User: A lone tryptophan marks the site I am studying on a putative zinc-binding protein from Pseudodesulfovibrio. How does my nanobody meet it?

Target: MAGDPKFAKLIFSCSGCADVGEIADQTARRLTRDGVGRMFCLASMAAGIEKKIKIAQDADKVLVMDGCPLDCASKTLAAADIPWTARLRMTDQGFDKGESPATPERIDLAADIARKAFES

Starting nanobody: QVQLVESGGGLVQAGGSLRLSCAASGINLRYSILAWYRQDPGKQRALVARIGARYRTKYDDSVKGRFTISRDNAKNTVHLQMNSLKPEDTAVYYCNALDYDELEFYWGQGTQVTVSS

Modelled complex:
Amino acid sequence: MAGDPKFAKLIFSCSGCADVGEIADQTARRLTRDGVGRMFCLASMAAGIEKKIKIAQDADKVLVMDGCPLDCASKTLAAADIPWTARLRMTDQGFDKGESPATPERIDLAADIARKAFES
Amino acid sequence: QVQLVESGGGLVQAGGSLRLSCAASGINLRYSILAWYRQDPGKQRALVARIGARYRTKYDDSVKGRFTISRDNAKNTVHLQMNSLKPEDTAVYYCNALDYDELEFYWGQGTQVTVSS
């Protein structure tokens, strides 16, 4: 079922285990609550869940957000043959790993950056 | 240095066929998502067809059933078989690769396809 509007704009984030990864994860959830897009399950891409992969491949826009240079979310999407239309890494946005707790202020800033990247 | 080189474009009459080829150097296409895009004058590039490393495909609706994307990992190439060509298919066609290792998009210089009525 190609072009389901519910899944037209998908957002993926890394697992959030590091502070900058938590910023990526919380930003994806914030954008979902705000109606910018729908956070989709990264683990289902890695697990090879074909129905979910087909949904992701049919999306009009895909935002992927990693916390750090390991790029786990981006590499997971690439391995599942899902390209992105926008890609962010929190450590490229002025958030230093180990020194950037996921405060509301940082999530607000990251959400503004991500919204602009996703909408351009 | 990564280089993608398209070939196989040209002038063809409506109803005819062309096969575009894209050869890569400096990158192993086996670990890439590959695509063909088209560009009309004054417009942004638009996806025509995509094929993943696991052979999942996506086609623009206007070319479904007429165009077939394929990859030859042994020769490090990607192809677009273009059948039942229409004048509306006239455009510059670009080869594109998303590399798993660098997580970067690479582009060829383009090849002109012209379909006369």
């Amino acid at each position: 079922m190609a072009g389901d509007p519910k899944f037209a704009k998908l957002i993926f984030s890394c697992s959030g285990c590091a502070d900058v990864g938590e910023i990526a994860d919380q930003t994806a959830r914030r954008l979902t609550r705000d109606g910018v897009g729908r956070m989709f399950c990264l683990a289902s891409m890695a697990a090879g869940i074909e129905k979910k992969i087909k949904i992701a491949q049919d999306a009009d826009k895909v935002l992927v957000m990693d916390g750090c240079p390991l790029d786990c979310a981006s590499k997971t999407l690439a391995a599942a043959d899902i390209p992105w239309t926008a890609r962010l890494r929190m450590t490229d946005q002025g958030f230093d790993k180990g020194e950037s707790p996921a405060t509301p202020e940082r999530i607000d800033l990251a959400a503004d950056i991500a919204r602009k990247a996703f909408e351009s | 240095q990564v280089q993608l080189v398209e070939s196989g474009g040209g002038l063809v009459q409506a109803g005819g066929s062309l096969r575009l080829s894209c050869a890569a150097s400096g990158i192993n296409l086996r670990y890439s998502i590959l695509a063909w895009y088209r560009q009309d004058p004054g417009k942004q590039r638009a996806l025509v067809a995509r094929i993943g490393a696991r052979y999942r495909t996506k086609y623009d609706d206007s070319v479904k059933g007429r165009f077939t994307i394929s990859r030859d990992n042994a020769k490090n190439t990607v192809h677009l078989q273009m059948n039942s060509l229409k004048p509306e298919d006239t455009a510059v066609y670009y080869c594109n690769a998303l590399d798993y290792d660098e997580l970067e998009f690479y582009w060829g210089q383009g090849t002109q396809v012209t379909v006369s009525s």

Advisor: CDR3 lies against target Trp84 and its surroundings, while CDR2 reaches target Gln57 and Asp81. The structures here are modelled, and every effect on binding is a prediction drawn from them, not a measurement. Numbering runs sequentially along each chain, with no antibody scheme. Each variant makes swaps in the best nanobody so far, the reference, and is compared with it.

User: What does R50E/Y55A/R56S do?

Advisor: Binder Arg50 hydrogen-bonds to the backbone of target Gln57 and rests on Pro83. Binder Tyr55 grazes target Asp81, and binder Arg56 forms salt bridges with target Glu50 and Asp81. The variant ranks far lower, with no reliable binding pose. Losing two positive charges and adding a negative one probably suits this acidic surface poorly.

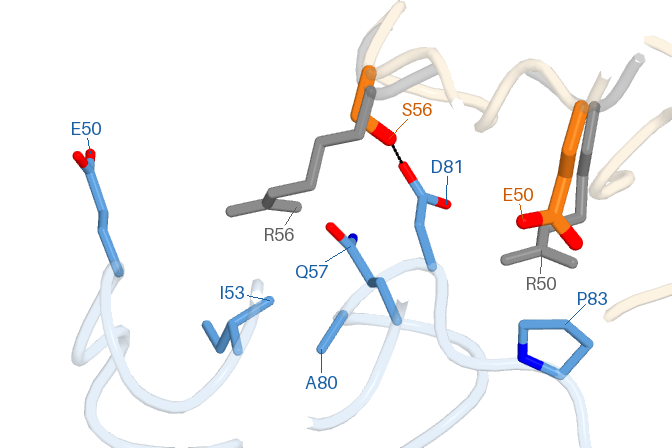
R56S and R50E near target Glu50, Gln57 and Asp81, with old side chains gray, new ones orange and target residues blue. Dashes in these pictures mark polar contacts in a single prediction; a bond that most other predictions lack is treated as absent in the text.

User: And I33W/R50V?

Advisor: Binder Ile33 sits against target Asp81 and Pro83, sharing the proline with binder Arg50. The pair is predicted to be strongly deleterious, and its placement is uncertain. Tryptophan may crowd the proline, while valine cannot supply arginine's hydrogen bond.

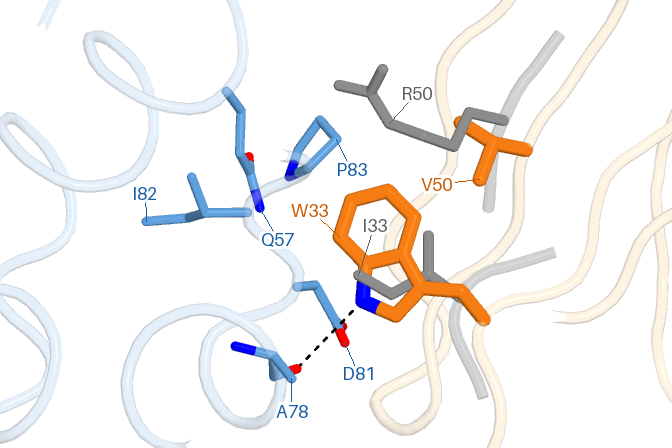
I33W and R50V beside target Gln57, Asp81 and Pro83.

User: What about G52A/L98I/Y100S?

Advisor: Binder Gly52 skims target Asp81, and binder Leu98 covers target Pro83 and Trp84. Binder Tyr100 lies on target Ala78 and Ala79, hydrogen-bonding to the Ala78 backbone and Asp81. This is expected to be a much weaker binder. No dependable pose emerges; removing the aromatic ring may cost important packing.

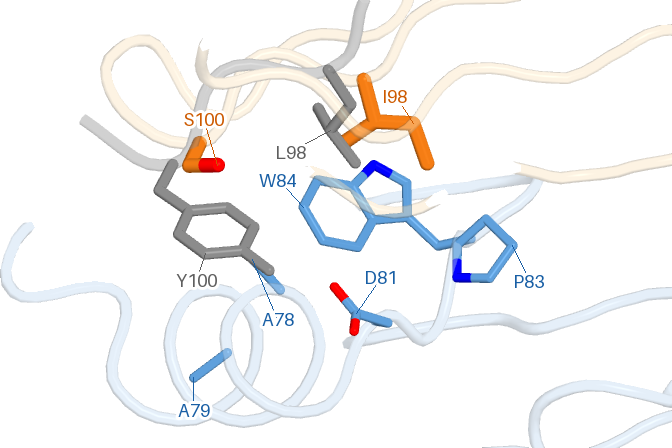
L98I and Y100S with target Ala78, Asp81, Pro83 and Trp84.

User: How does Y100F/F105H fare?

Advisor: Binder Tyr100 has those same hydrogen bonds, and binder Phe105 only brushes target Trp84. The variant ranks far higher and becomes the reference. Binder Phe100 gives up the bonds but stays on target Ala78, while binder His105 hydrogen-bonds to the target's Trp84 backbone. Binder Lys58 also gains a bond to the backbone of target Asp58. The hydroxyl seems dispensable and histidine's polar ring useful, though neither swap is tested alone.

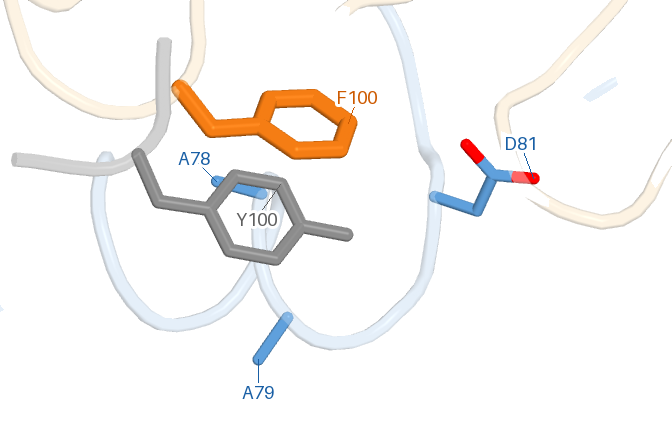
Y100F next to target Ala78, Ala79 and Asp81.

User: What happens with A53K/R54K/R56E/F100Y?

Advisor: The backbones of binder Ala53 and Arg54 bond to target Asp81, and that arginine also bonds to the target's Ala79 backbone. Binder Arg56 bonds to target Gln57, and binder Phe100 touches target Ala78. The set is predicted to be strongly deleterious. Binder Lys53 and Glu56 form salt bridges with target Asp81 and Lys54 respectively, but the binder's new Lys54 hardly reaches the target. The lost hydrogen bonds may outweigh the new charge pairs.

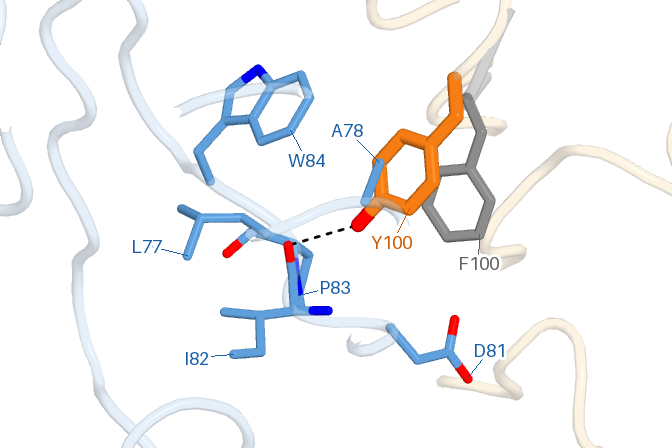
F100Y among target Ala78, Asp81, Ile82 and Trp84.

User: And R50S/A53H/K58F/F100L?

Advisor: Binder Arg50, Ala53 and Phe100 meet target Gln57, Asp81 and Ala78 respectively. Binder Lys58 bonds to the backbones of target Asp58 and Ala59 and pairs with Asp60. The variant ranks far lower and cannot be placed with confidence. Removing two cationic hydrogen-bond donors is a plausible cause.

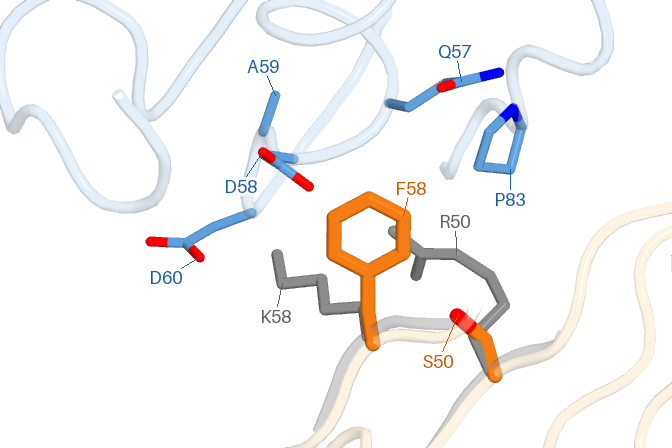
K58F and R50S, overlaid on the reference pose, near target Gln57, Asp58 and Asp60.

User: What of R50T/G52I/K58H?

Advisor: Binder Arg50 and Lys58 hold the target stretch from Gln57 to Asp60, while binder Gly52 scarcely meets target Asp81. A much weaker binder is expected, with no trustworthy pose. Threonine and histidine may be too short to reach the target backbone.

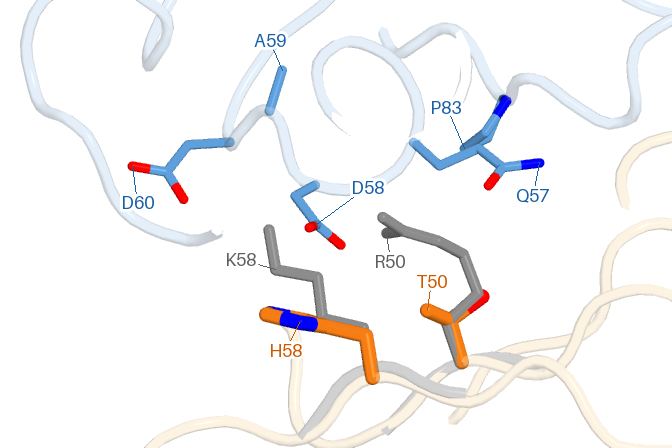
K58H and R50T, superimposed on the reference pose, by target Gln57, Asp58 and Asp60.

User: How about G52L/A53V/K58M?

Advisor: Binder Gly52 and Ala53 adjoin target Asp81, and binder Lys58 pairs with target Asp60. This combination is predicted to be beneficial and becomes the reference. Binder Leu52 lies against target Gln57 and Asp81, and binder Val53 adds packing on that aspartate while keeping its backbone bond. Binder Arg54 gains a salt bridge there too. Binder Met58 merely touches target Gln57, and binder Arg50 loses its hydrogen bond. Fuller packing may more than repay the polar losses.

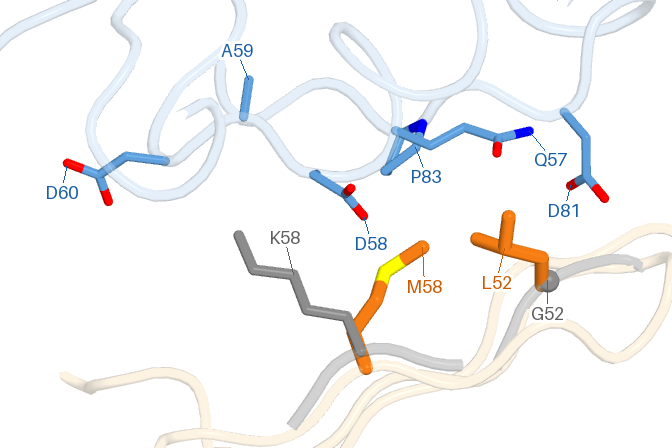
K58M and G52L with target Gln57, Asp60 and Asp81.

User: What does V53K/R54A/M58K/L98Y do?

Advisor: Binder Val53 and Arg54 grip target Asp81, binder Met58 touches target Gln57, and binder Leu98 covers target Pro83 and Trp84. The variant ranks far lower, its pose unresolved. Alanine forfeits arginine's side-chain bonds, and tyrosine may not fit in leucine's space.

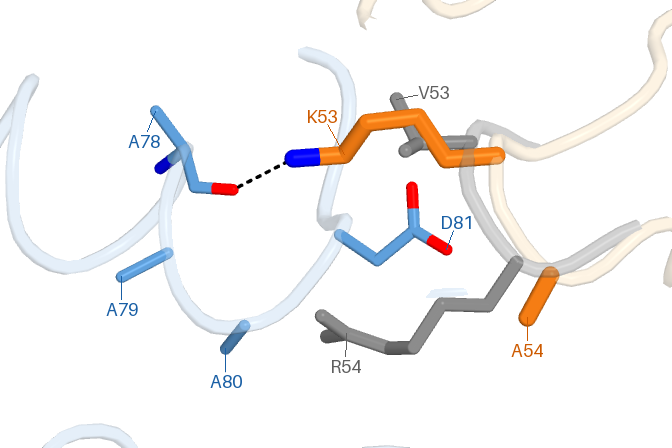
R54A and V53K near target Ala79, Ala80 and Asp81.

User: And L98F/E104Q?

Advisor: Binder Leu98 rests on target Pro83 and Trp84, and binder Glu104 forms a salt bridge with target Arg87. These swaps are predicted to be strongly deleterious. Without a credible pose, I can only suggest crowding by the rigid ring, loss of the charge pair, or both.

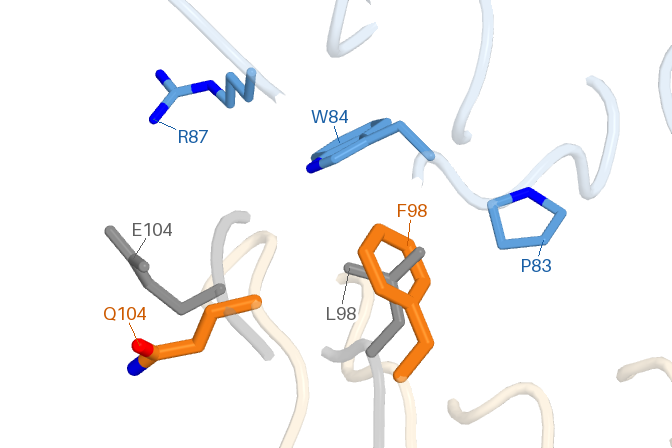
L98F and E104Q beside target Pro83, Trp84 and Arg87.

User: What comes of L52E/R54Y/R56D/L103I?

Advisor: Binder Leu52 and Arg54 contact target Asp81. Binder Arg56 pairs with target Asp58, though close to the target's positive Lys54. Binder Leu103 nestles among target Asp71, Ser74, Trp84 and Arg87. This is expected to be a far weaker binder, and no clear pose appears. The new carboxylates may be repelled by the target's aspartates.

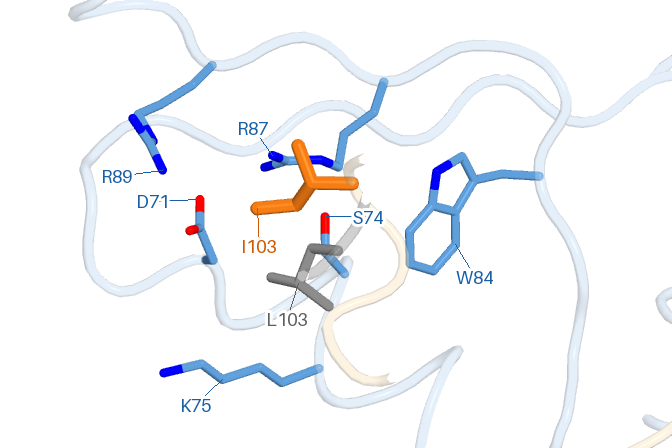
L103I, laid onto the reference pose, among target Asp71, Trp84 and Arg87.

User: How does I33M/L52R/R56K/F100N compare?

Advisor: Binder Ile33 touches target Ile82 and Pro83, binder Leu52 and Arg56 meet target Gln57, and binder Phe100 lies against target Ala78, Asp81 and Trp84. The variant ranks far lower, with no settled placement. Polar side chains replacing leucine and phenylalanine probably pack less well.

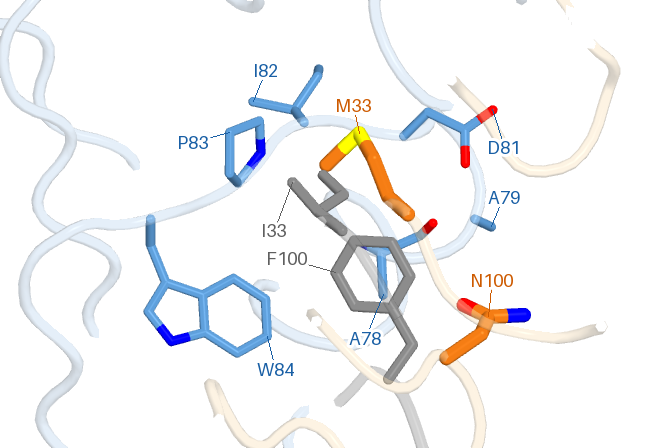
F100N and I33M with target Ala78, Ile82, Pro83 and Trp84.

User: And Y31K/I33V/Y55G/M58K?

Advisor: Binder Tyr31 and Tyr55 make no lasting contact, binder Ile33 touches target Ile82 and Pro83, and binder Met58 leans on target Gln57. This variant is expected to be a stronger binder and becomes the reference. Binder Lys58 again bonds to the backbone of target Asp58 and pairs with Asp60, and binder Arg50 recovers its bond to the target's Gln57 backbone. Binder Val33 stays on target Pro83, now joined by binder Leu52. The restored polar contacts may explain the gain. Binder Lys31 and Gly55 have no steady partners, so contacts cannot account for any part they play.

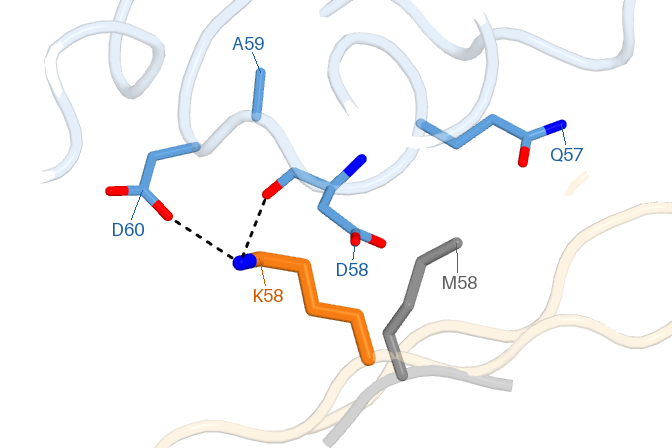
M58K beside target Gln57, Asp58, Ala59 and Asp60.

User: What about L52I/R54T/L98D/L103I?

Advisor: Binder Leu52 and Leu98 share target Pro83, and binder Arg54 bonds through its backbone to target Asp81. Binder Leu103 contacts target Asp71, Trp84 and Arg87. The set is predicted to be strongly deleterious and leaves the pose in doubt. Aspartate against proline and tryptophan is likely costly, and the three beta-branched replacements may fit poorly.

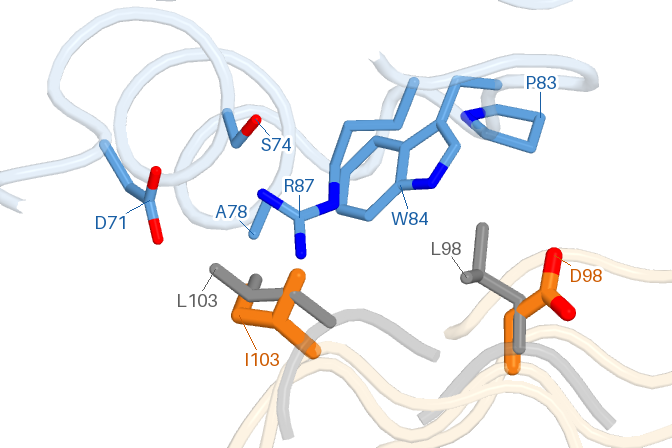
L103I and L98D near target Asp71, Pro83, Trp84 and Arg87.

User: How does R50F/F100T/L103S fare?

Advisor: Binder Arg50 bonds to the target's Gln57 backbone, while binder Phe100 and Leu103 both press against target Trp84. It ranks far lower, with no convincing pose. Small polar residues probably leave the tryptophan poorly covered, and phenylalanine cannot replace arginine's bond.

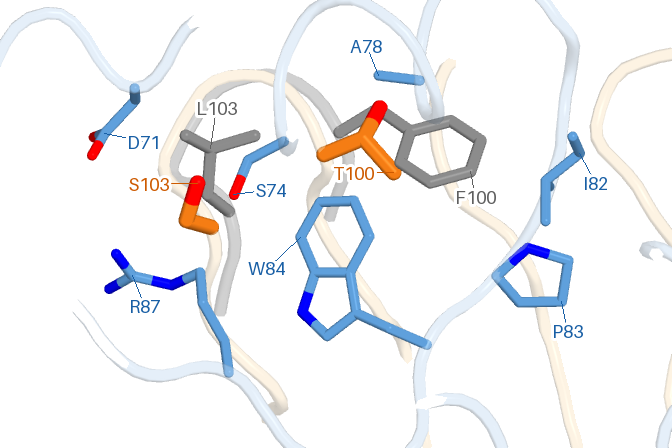
L103S and F100T around target Ala78, Trp84 and Arg87.

User: And R50F/K58Q/F100I/L103E?

Advisor: Binder Arg50 and Lys58 bond to the backbones of target Gln57 and Asp58. Binder Phe100 and Leu103 touch target Trp84, the leucine also meeting target Asp71. A much weaker binder is expected, and its position is uncertain. Glutamate may be repelled by that aspartate, compounding the loss of two positive charges.

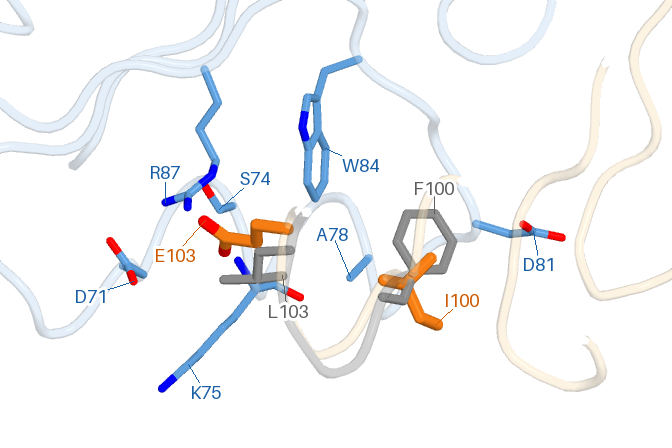
L103E and F100I, overlaid on the reference pose, with target Asp71, Ala78 and Trp84.

User: Which design ranks highest overall?

Advisor: The one carrying Y31K/I33V/G52L/A53V/Y55G/Y100F/F105H, with binder Lys58 back as it starts. It ranks far higher than the starting nanobody, and its interface is predicted with confidence.

Final nanobody: QVQLVESGGGLVQAGGSLRLSCAASGINLRKSVLAWYRQDPGKQRALVARILVRGRTKYDDSVKGRFTISRDNAKNTVHLQMNSLKPEDTAVYYCNALDFDELEHYWGQGTQVTVSS

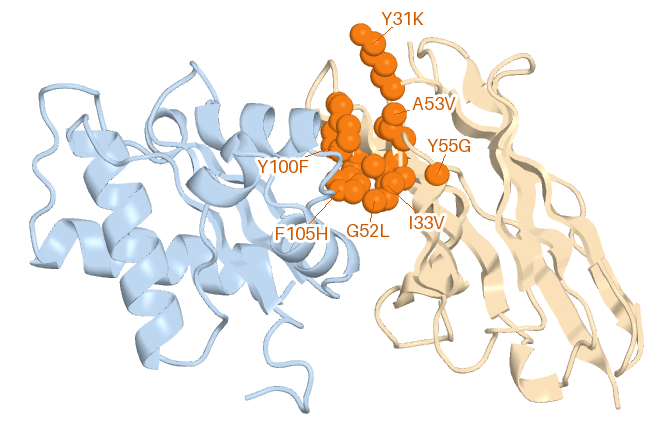
The whole final complex, with the target pale blue, the binder pale orange and side chains that differ from the start as orange spheres.

User: What does this target want from a binder?

Advisor: The predictions favor a hydrophobic center with charged edges. Binder Val33, Leu52, Leu98, Phe100 and Leu103 cover the patch around target Pro83 and Trp84. The backbones of binder Val53 and Arg54 bond to target Asp81, and binder His105 offers a polar ring to the target's Trp84 backbone. At one edge, long cationic side chains suit the target's Gln57, Asp58 and Asp60, supplied by binder Arg50, Arg56 and Lys58, although one improved variant does without the lysine. At the other, binder Glu104 pairs with target Arg87.

The predictions disfavor replacing binder Arg50 or Leu98, adding acids at binder positions 50, 52 or 56, and putting small polar or acidic residues in place of the hydrophobic contacts in CDR3. Because every variant combines swaps, each preference for a single position remains an inference.